# A nanobody against an EthD family reductase

A lysine holds out its long, positively charged side chain from a helix of the target, a bacterial EthD family reductase. Around it lie small alanines, acidic residues and a patch of hydrophobic side chains. The binder is a nanobody (VHH), with its three variable loops, CDR1 to CDR3, set on a framework.

Target sequence: MIKATVFYPGEGRFDLGYYLNSHIPLLEKLMKPYGLVHVEVDRGIAGGGPGEAAPFAVMAHMVFDSIEDFEKASGAHDADLAADVKHFTDLEPIFQVSEIIR

Starting nanobody: QVQLQESGGGLVQAGGSLRLSCAVSGSGFRIHVVGWYRQAPGKQREFVASITSNGNTFYRDSVKGRFTISRDNAKNTVYLQMNSLKPEDTAVYYCNAVASRRGRPSFWKDYWGQGTQVTVSS

In silico complex, binder last:
Amino acid sequence: MIKATVFYPGEGRFDLGYYLNSHIPLLEKLMKPYGLVHVEVDRGIAGGGPGEAAPFAVMAHMVFDSIEDFEKASGAHDADLAADVKHFTDLEPIFQVSEIIR
Amino acid sequence: QVQLQESGGGLVQAGGSLRLSCAVSGSGFRIHVVGWYRQAPGKQREFVASITSNGNTFYRDSVKGRFTISRDNAKNTVYLQMNSLKPEDTAVYYCNAVASRRGRPSFWKDYWGQGTQVTVSS
């Protein structure tokens, strides 16, 4: 299985209400036909050192059955999801795809 | 780098039409969304219209039915046809692209053109 992670670095506008009630449901609707298994959303609360702010305001983790499924879903729907980002944040997301090994 | 070049702005009487063009170039990038924003003096930049690489279109409510966004993939150009123009449409119009670098994990970034002036007179 693989995990696609979206990181929203820094501080700035992030409308969690829209994200959780509109963006994530849109993502699930578009991606479930392409093997999306699970979505988790995290709000950053702290960094690694004493008093250190979280480096990422929000993270979203999407689990897919395979890298092929993720690539098809991404190819089909990234544009629509990218268009929606401005509705909840001005932060620029960073992406990583990982293999789940444990 | 993604480069955006707008053209087609100008002076027009109320009720008239203009077509804006945005030529998009960016070897090595995937272009997800191209759109138009506008900014009048003393106001915040505001969304006007956008088109995705899949062809889906989105409009600010105040321009629906008057403005049409379209794309010519052969020319890598996005158009904004503006009909029934009103004095309230007077602004600098900016092309925007949301893009990411091909072939690596990367983030979606905004790229902006220089802007083109649209002035609608009574």

Numbering runs sequentially along each chain and follows no antibody scheme. Every structure and outcome here is a prediction model's reading of the interface, with no experiment behind it.

At the start, that lysine, the target's Lys86, forms a salt bridge with binder Asp110. Binder His32, Val33 and Trp108 rest on the target between Asp78 and Val85, while binder Asn56 hydrogen-bonds to target Asp80. All mutations are in the binder, and each candidate is built from the running best and compared with it.

## The CDR3 loop

Problem: What happens when CDR3 takes valine 98 to aspartate and serine 106 to isoleucine?

Solution: The candidate scores below the starting design. The old residues only graze the target, Val98 at Ala82 and Ser106 at Phe95. The variant has no reliable predicted position, so there are no new contacts to explain the drop.

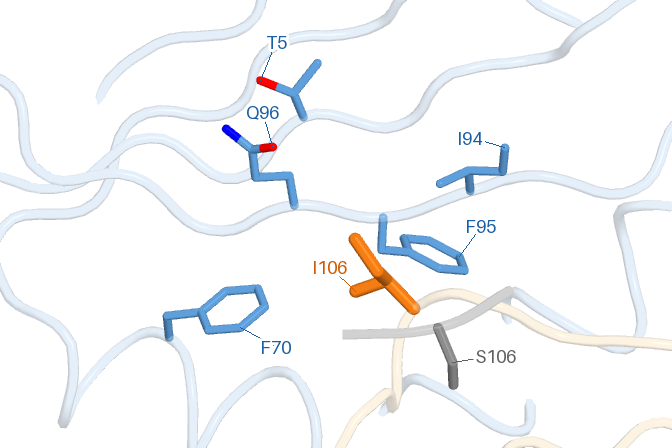
Serine 106 to isoleucine, overlaid on the earlier pose near Phe70 and Phe95, with the old side chain gray, the new one orange and target residues blue. Only one of the repeated predictions is pictured each time, with dashes for its possible hydrogen bonds; the text counts only contacts that most of the models share.

Problem: How does valine 98 to aspartate fare with arginine 104 to lysine?

Solution: This pair also underperforms in silico, and the starting design stays. Binder Arg104 has no lasting contact to lose, and the variant's placement is uncertain. Both candidates put a charge where valine brushes target Ala82, but neither tests that mutation alone.

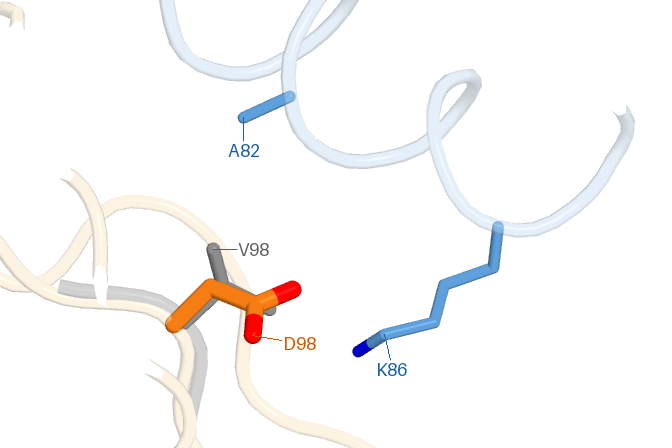
Valine 98 to aspartate, overlaid on the earlier pose beside target Ala82 and Lys86.

Problem: What comes of arginine 102 to glycine with aspartate 110 to tyrosine?

Solution: The candidate outperforms the start in silico and becomes the running best. Position 102 stays clear of the target either way. Binder Asp110 pairs with target Lys86 but also sits near the like charge of Glu92, whereas Tyr110 lies against Glu92 and Pro93. Trading that repulsion for ring contact plausibly helps, though the mutations are not separated.

Elsewhere, binder Phe58 meets target Lys86, Trp112 hydrogen-bonds to target Glu92, and the Ser106 contact becomes a backbone hydrogen bond with target Ser74. The bond from binder Asn56 to Asp80 disappears.

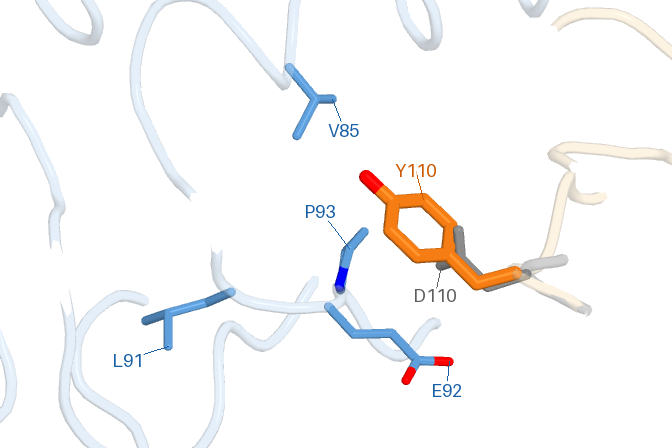
Aspartate 110 to tyrosine near target Glu92 and Pro93, with the old binder overlaid on the new pose.

## Around the target's His87 and Pro93

Problem: What follows from glycine 28 to aspartate and histidine 32 to phenylalanine in CDR1, plus phenylalanine 58 to glycine in CDR2?

Solution: The result falls far below the running best, with no dependable docking. Beforehand, binder Gly28 makes no steady contact, His32 touches target Ala79, and Phe58 covers target Lys86 and His87. Glycine removes that ring entirely, a possible cause, although the CDR1 mutations may contribute.

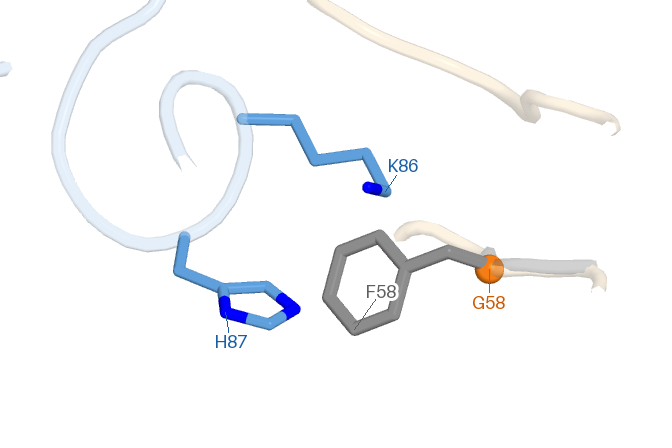
Phenylalanine 58 to glycine, overlaid on the earlier pose beside target Lys86 and His87.

Problem: How do phenylalanine 58 to tryptophan, serine 106 to arginine and tyrosine 110 to serine do together?

Solution: They score below the running best, and the model cannot settle the complex. All the replaced residues touch the target: Phe58 at Lys86 and His87, Ser106 at Ser74, and Tyr110 at Glu92 and Pro93. Tryptophan and arginine need more room, while serine offers much less surface, so any of them could be responsible.

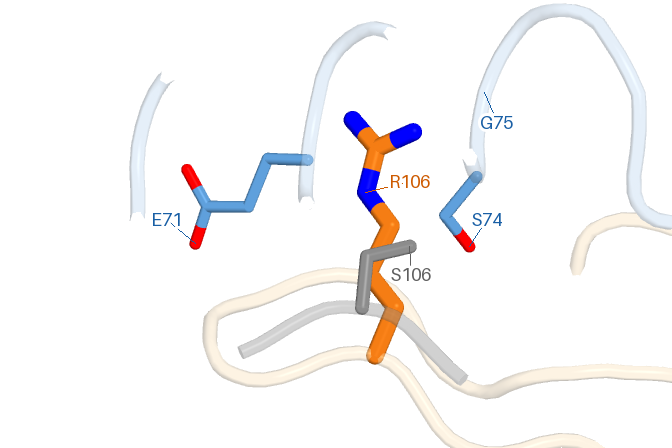
Serine 106 to arginine near target Glu71, Ser74 and Gly75.

Problem: What about phenylalanine 58 to leucine with tyrosine 110 to phenylalanine?

Solution: The pair underperforms by a wide margin in silico and leaves no trustworthy pose. Leucine takes away the flat ring against target Lys86 and His87, and phenylalanine drops the hydroxyl from the ring beside target Glu92 and Pro93. Hydrophobicity alone seems insufficient at one or both positions.

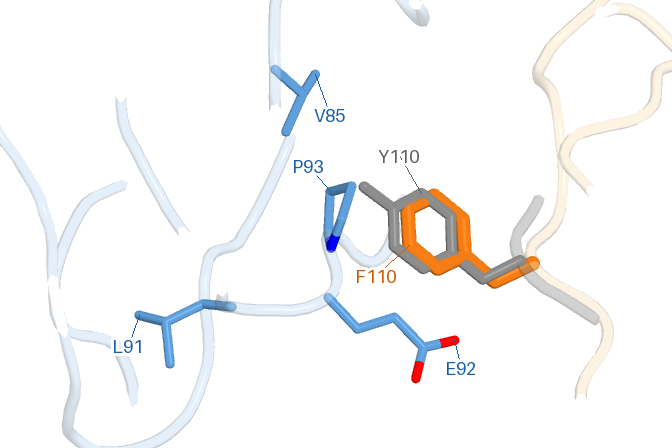
Tyrosine 110 to phenylalanine, overlaid on the earlier pose near target Val85, Glu92 and Pro93.

## CDR3 and the target's Phe70 helix

Problem: What does arginine 104 to lysine do alone?

Solution: It scores above the running best and is carried forward. In the design it replaces, binder Arg104 forms salt bridges with target Glu68 and Glu71, and Lys104 keeps only the Glu71 pairing. A positive charge suits this acidic stretch, but the contacts do not explain why lysine does better.

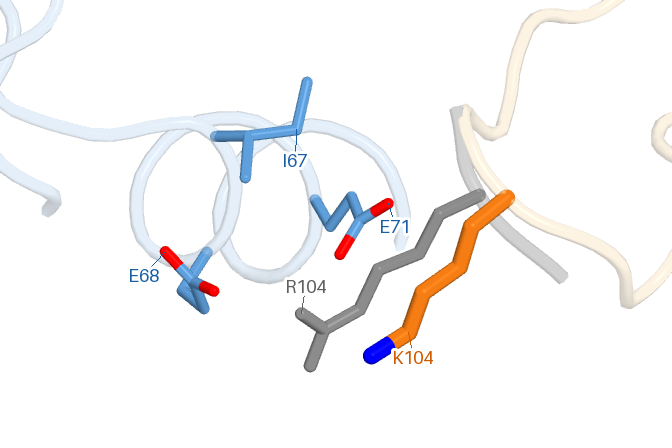
Arginine 104 to lysine beside target Glu68 and Glu71.

Problem: What happens with threonine 52 to serine in CDR2, valine 98 to aspartate and serine 106 to isoleucine?

Solution: This candidate scores far above the running best and takes its place. Binder Ser52 skims target Ala83 just as threonine does. Asp98 exchanges a faint touch on target Ala82 for a salt bridge with Lys86, and Ile106 exchanges the backbone bond with target Ser74 for hydrophobic contact with Phe70. Nearby, binder Pro105 meets target Gly75, and Phe107 gains target Ala4 and a backbone bond with Ser74. Binder Trp108 lets go of Val85 and Pro93.

The mutations at 98 and 106 are the same pair that scores below the starting design. One inference is that Asp98 suits Lys86 once binder Asp110 no longer competes for it, but other positions differ too, and no single mutation can claim the gain.

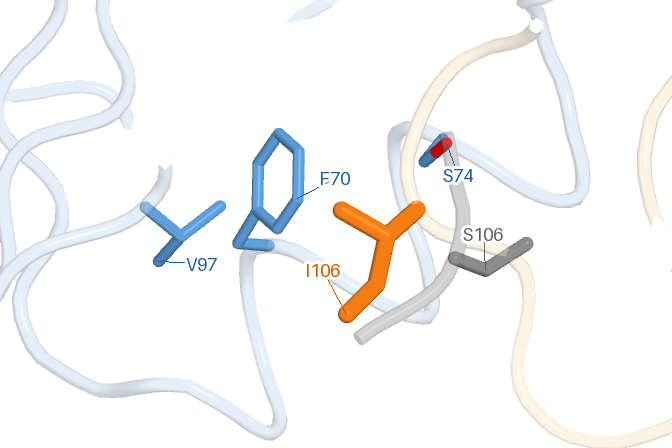
Serine 106 to isoleucine near target Phe70, Ser74 and Val97.

Problem: What is the effect of isoleucine 106 to glutamine?

Solution: The candidate scores about level with the running best, which keeps Ile106. Glutamine also leans on target Phe70, and binder Pro105 picks up target Ser74. The position apparently accepts a polar tip if the side chain can still lie against the ring.

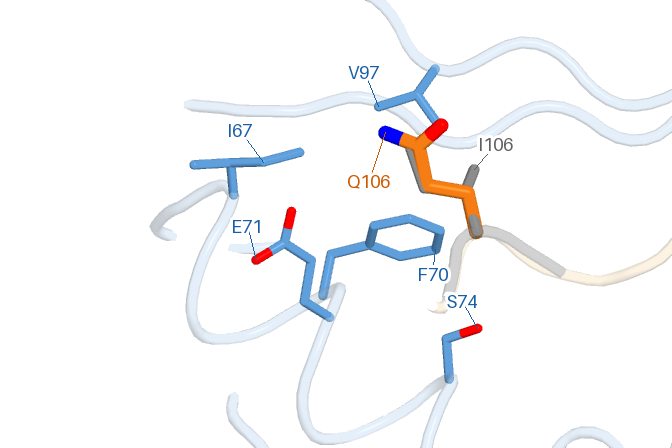
Isoleucine 106 to glutamine near target Phe70, Glu71 and Ser74.

Problem: How does the design respond to arginine 30 to lysine in CDR1, with serine 100 to tyrosine and phenylalanine 107 to tyrosine in CDR3?

Solution: It underperforms heavily in silico, and its position on the target becomes unclear. In the running best, binder Arg30 hydrogen-bonds to the backbone of target Gly75, and Ser100 grazes target Asp78. Binder Phe107 nestles among target Ala4, Met62, Phe70 and Phe95, with backbone bonds to Ser74 and Asp78. A hydroxyl may fit poorly in that hydrophobic pocket, though the other mutations cloud the picture.

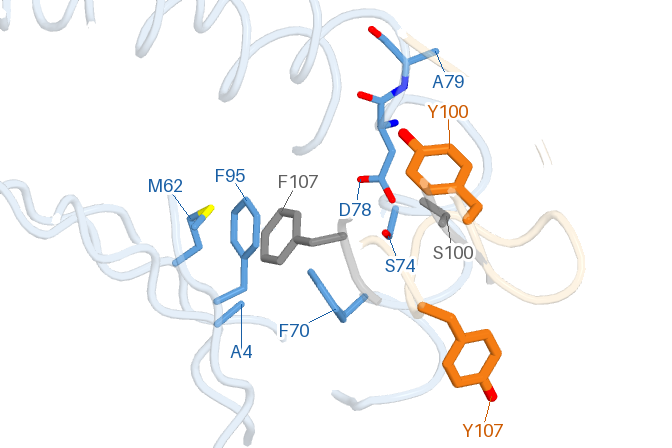
Phenylalanine 107 to tyrosine and serine 100 to tyrosine, overlaid on the earlier pose near target Met62, Phe70, Asp78 and Phe95.

Problem: And phenylalanine 107 to leucine alone?

Solution: Leucine scores below phenylalanine. It still touches target Phe70 and Phe95 but loses Ala4, Met62 and the backbone bonds, while binder Arg60 comes near the like charge of target Arg13. The smaller side chain probably leaves the pocket partly empty.

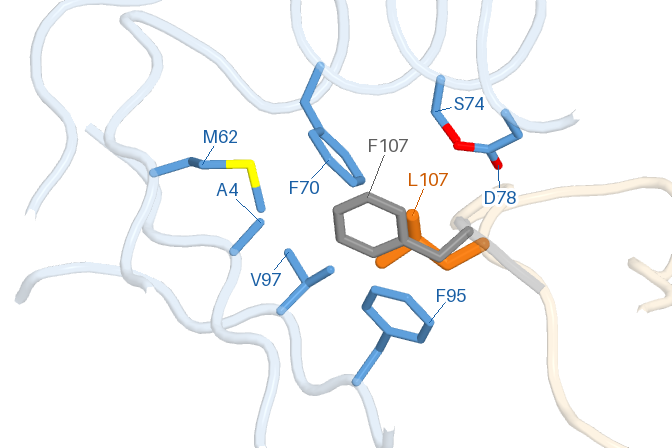
Phenylalanine 107 to leucine among target Ala4, Met62, Phe70 and Phe95.

Problem: What results from serine 53 to threonine in CDR2 with phenylalanine 107 to tyrosine?

Solution: The candidate lands far below the running best. Position 53 brushes target Ala79 either way, but Tyr107 holds no steady contact at all. The binder also loses Asp98's salt bridge with Lys86, Pro105's contact with Gly75 and Trp108's with Asp78. Instead, its Ser50 touches target Lys86, Pro105 shifts to Phe70, and Arg60 approaches Arg13. The pocket seems to reject the hydroxyl, although tyrosine is not tested alone.

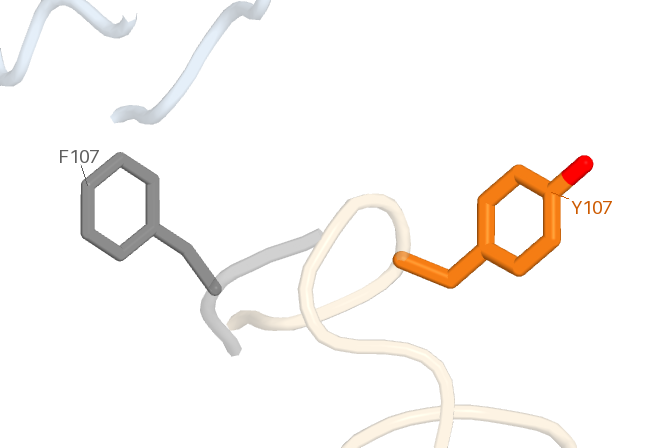
Phenylalanine 107 to tyrosine, with the old binder overlaid on the new pose and no target residue close enough to draw.

## The target's face from Asp78 to His87

Problem: What does phenylalanine 58 to glutamate do?

Solution: It scores far below the running best, and no convincing pose emerges. Glutamate could in principle pair with target Lys86, but it gives up the ring lying on Lys86 and His87. This lone mutation suggests that phenylalanine's shape matters more here than an opposite charge.

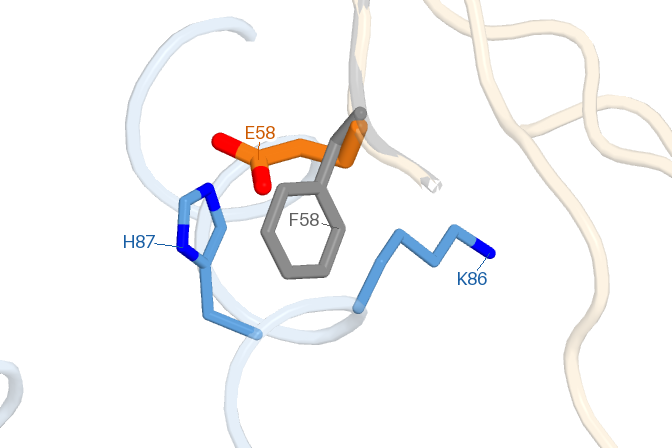
Phenylalanine 58 to glutamate, overlaid on the earlier pose beside target Lys86 and His87.

Problem: How does phenylalanine 58 to glutamine fare with tyrosine 110 to lysine?

Solution: In silico, the pair underperforms sharply, with its docking unresolved. Binder Tyr110 by now hydrogen-bonds to target Lys86 as well as covering Glu92 and Pro93. The mutations remove both rings flanking Lys86 and add a positive charge nearby, which may outweigh any attraction to Glu92.

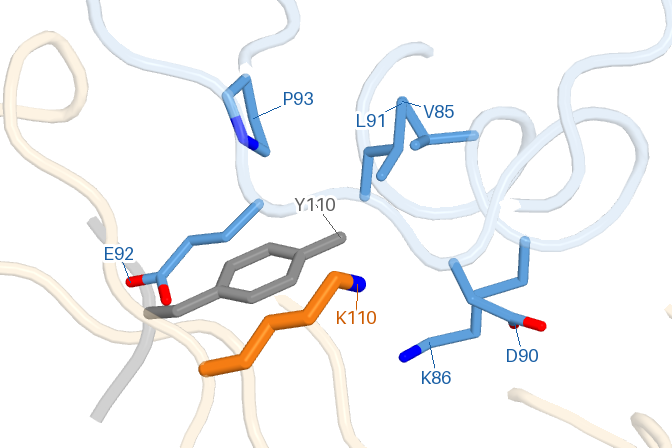
Tyrosine 110 to lysine near target Lys86, Asp90 and Glu92.

Problem: What comes of histidine 32 to methionine, isoleucine 106 to leucine and tryptophan 108 to phenylalanine?

Solution: Together they score below the running best. Binder Met32 keeps the contacts with target Asp78 and Ala79, and Leu106 keeps Phe70. Phe108 retains target Ala82 and Phe95 and adds Pro93, but loses Asp78 and Leu81. Binder Phe107 loses its backbone bonds, while Arg30 gains a salt bridge with target Asp78 and Pro105 touches Glu71. The smaller ring at 108 may brace the loop less well, though it is not isolated.

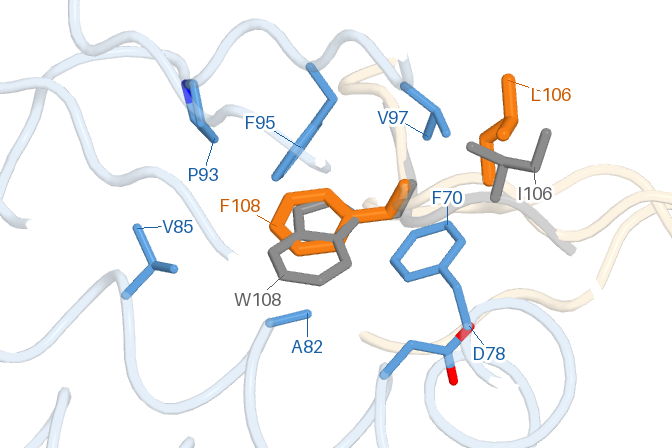
Tryptophan 108 to phenylalanine and isoleucine 106 to leucine near target Phe70, Asp78, Ala82 and Phe95.

Problem: What happens when phenylalanine 58 to serine joins phenylalanine 107 to leucine?

Solution: The candidate scores far below the running best and cannot be placed with confidence. Leucine alone already costs something in the target's Phe70 pocket. The larger drop suggests an added cost from uncovering target Lys86 and His87.

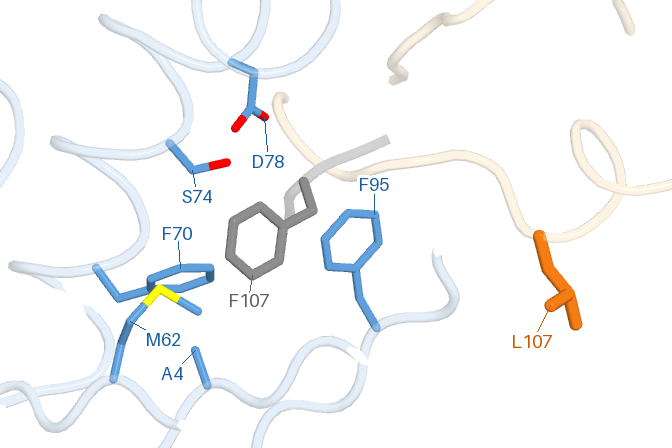
Phenylalanine 107 to leucine, overlaid on the earlier pose among target Ala4, Met62, Phe70 and Phe95.

Problem: What about valine 33 to isoleucine in CDR1 with isoleucine 106 to leucine?

Solution: These mutations underperform severely in silico, leaving the pose in doubt. Binder Val33 sits against target Ala82 and Ala83, where an extra carbon may crowd the helix. Leu106 can still reach target Phe70 in an earlier candidate, so suspicion leans toward Ile33, without proof.

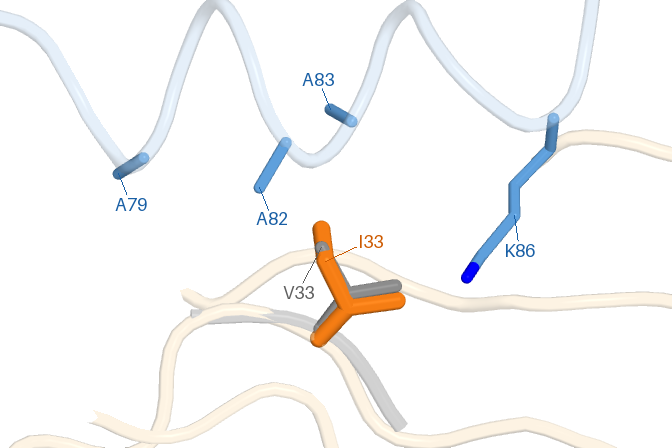
Valine 33 to isoleucine near target Ala79, Ala82 and Ala83.

Problem: How do asparagine 54 to phenylalanine in CDR2 and aspartate 98 to lysine fare?

Solution: They score far below the running best, with no well-defined complex. Binder Asn54 only skirts target Asp80, whereas Asp98 pairs with Lys86. Reversing that charge likely turns attraction into repulsion, and the bulky ring at 54 may add to the cost.

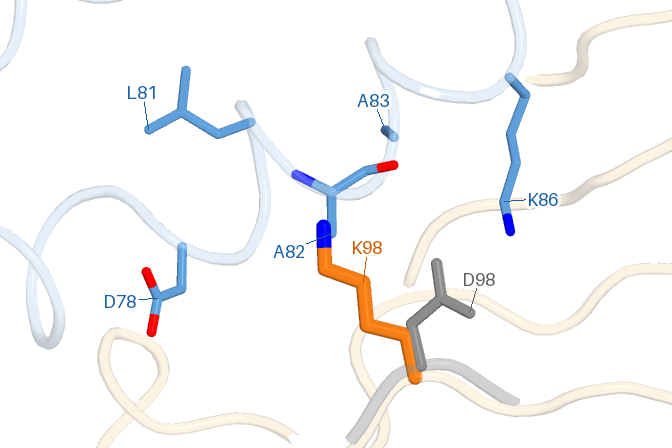
Aspartate 98 to lysine, overlaid on the earlier pose near target Ala82 and Lys86.

## The whole interface

The overall best is the eighth candidate, which scores far above the start and has a confidently predicted interface. It carries threonine 52 to serine, valine 98 to aspartate, arginine 102 to glycine, arginine 104 to lysine, serine 106 to isoleucine and aspartate 110 to tyrosine.

Final nanobody: QVQLQESGGGLVQAGGSLRLSCAVSGSGFRIHVVGWYRQAPGKQREFVASISSNGNTFYRDSVKGRFTISRDNAKNTVYLQMNSLKPEDTAVYYCNADASRGGKPIFWKYYWGQGTQVTVSS

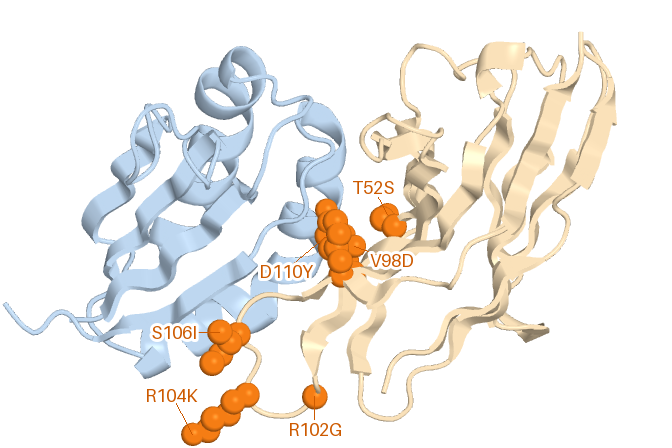
The final complex, with the target pale blue, the binder pale orange and the side chains that differ from the start as orange spheres.

The predictions favor surrounding target Lys86 with an acid at binder position 98, phenylalanine at 58 and tyrosine at 110. Binder Asn96 and framework Tyr37 add hydrogen bonds to that lysine, and Phe47 rests against it. Target Glu92 is met by a salt bridge from framework Arg45 and a hydrogen bond from Trp112.

They also favor phenylalanine at 107 in the pocket of target Ala4, Met62, Phe70 and Phe95, with tryptophan at 108 spanning Asp78, Leu81, Ala82 and Phe95. Position 106 takes isoleucine or glutamine against Phe70. With less certainty, lysine suits 104 and compact valine suits 33.

The computed outcomes argue against replacing Phe58, shrinking Phe107 or giving it a hydroxyl, and placing a positive charge beside target Lys86.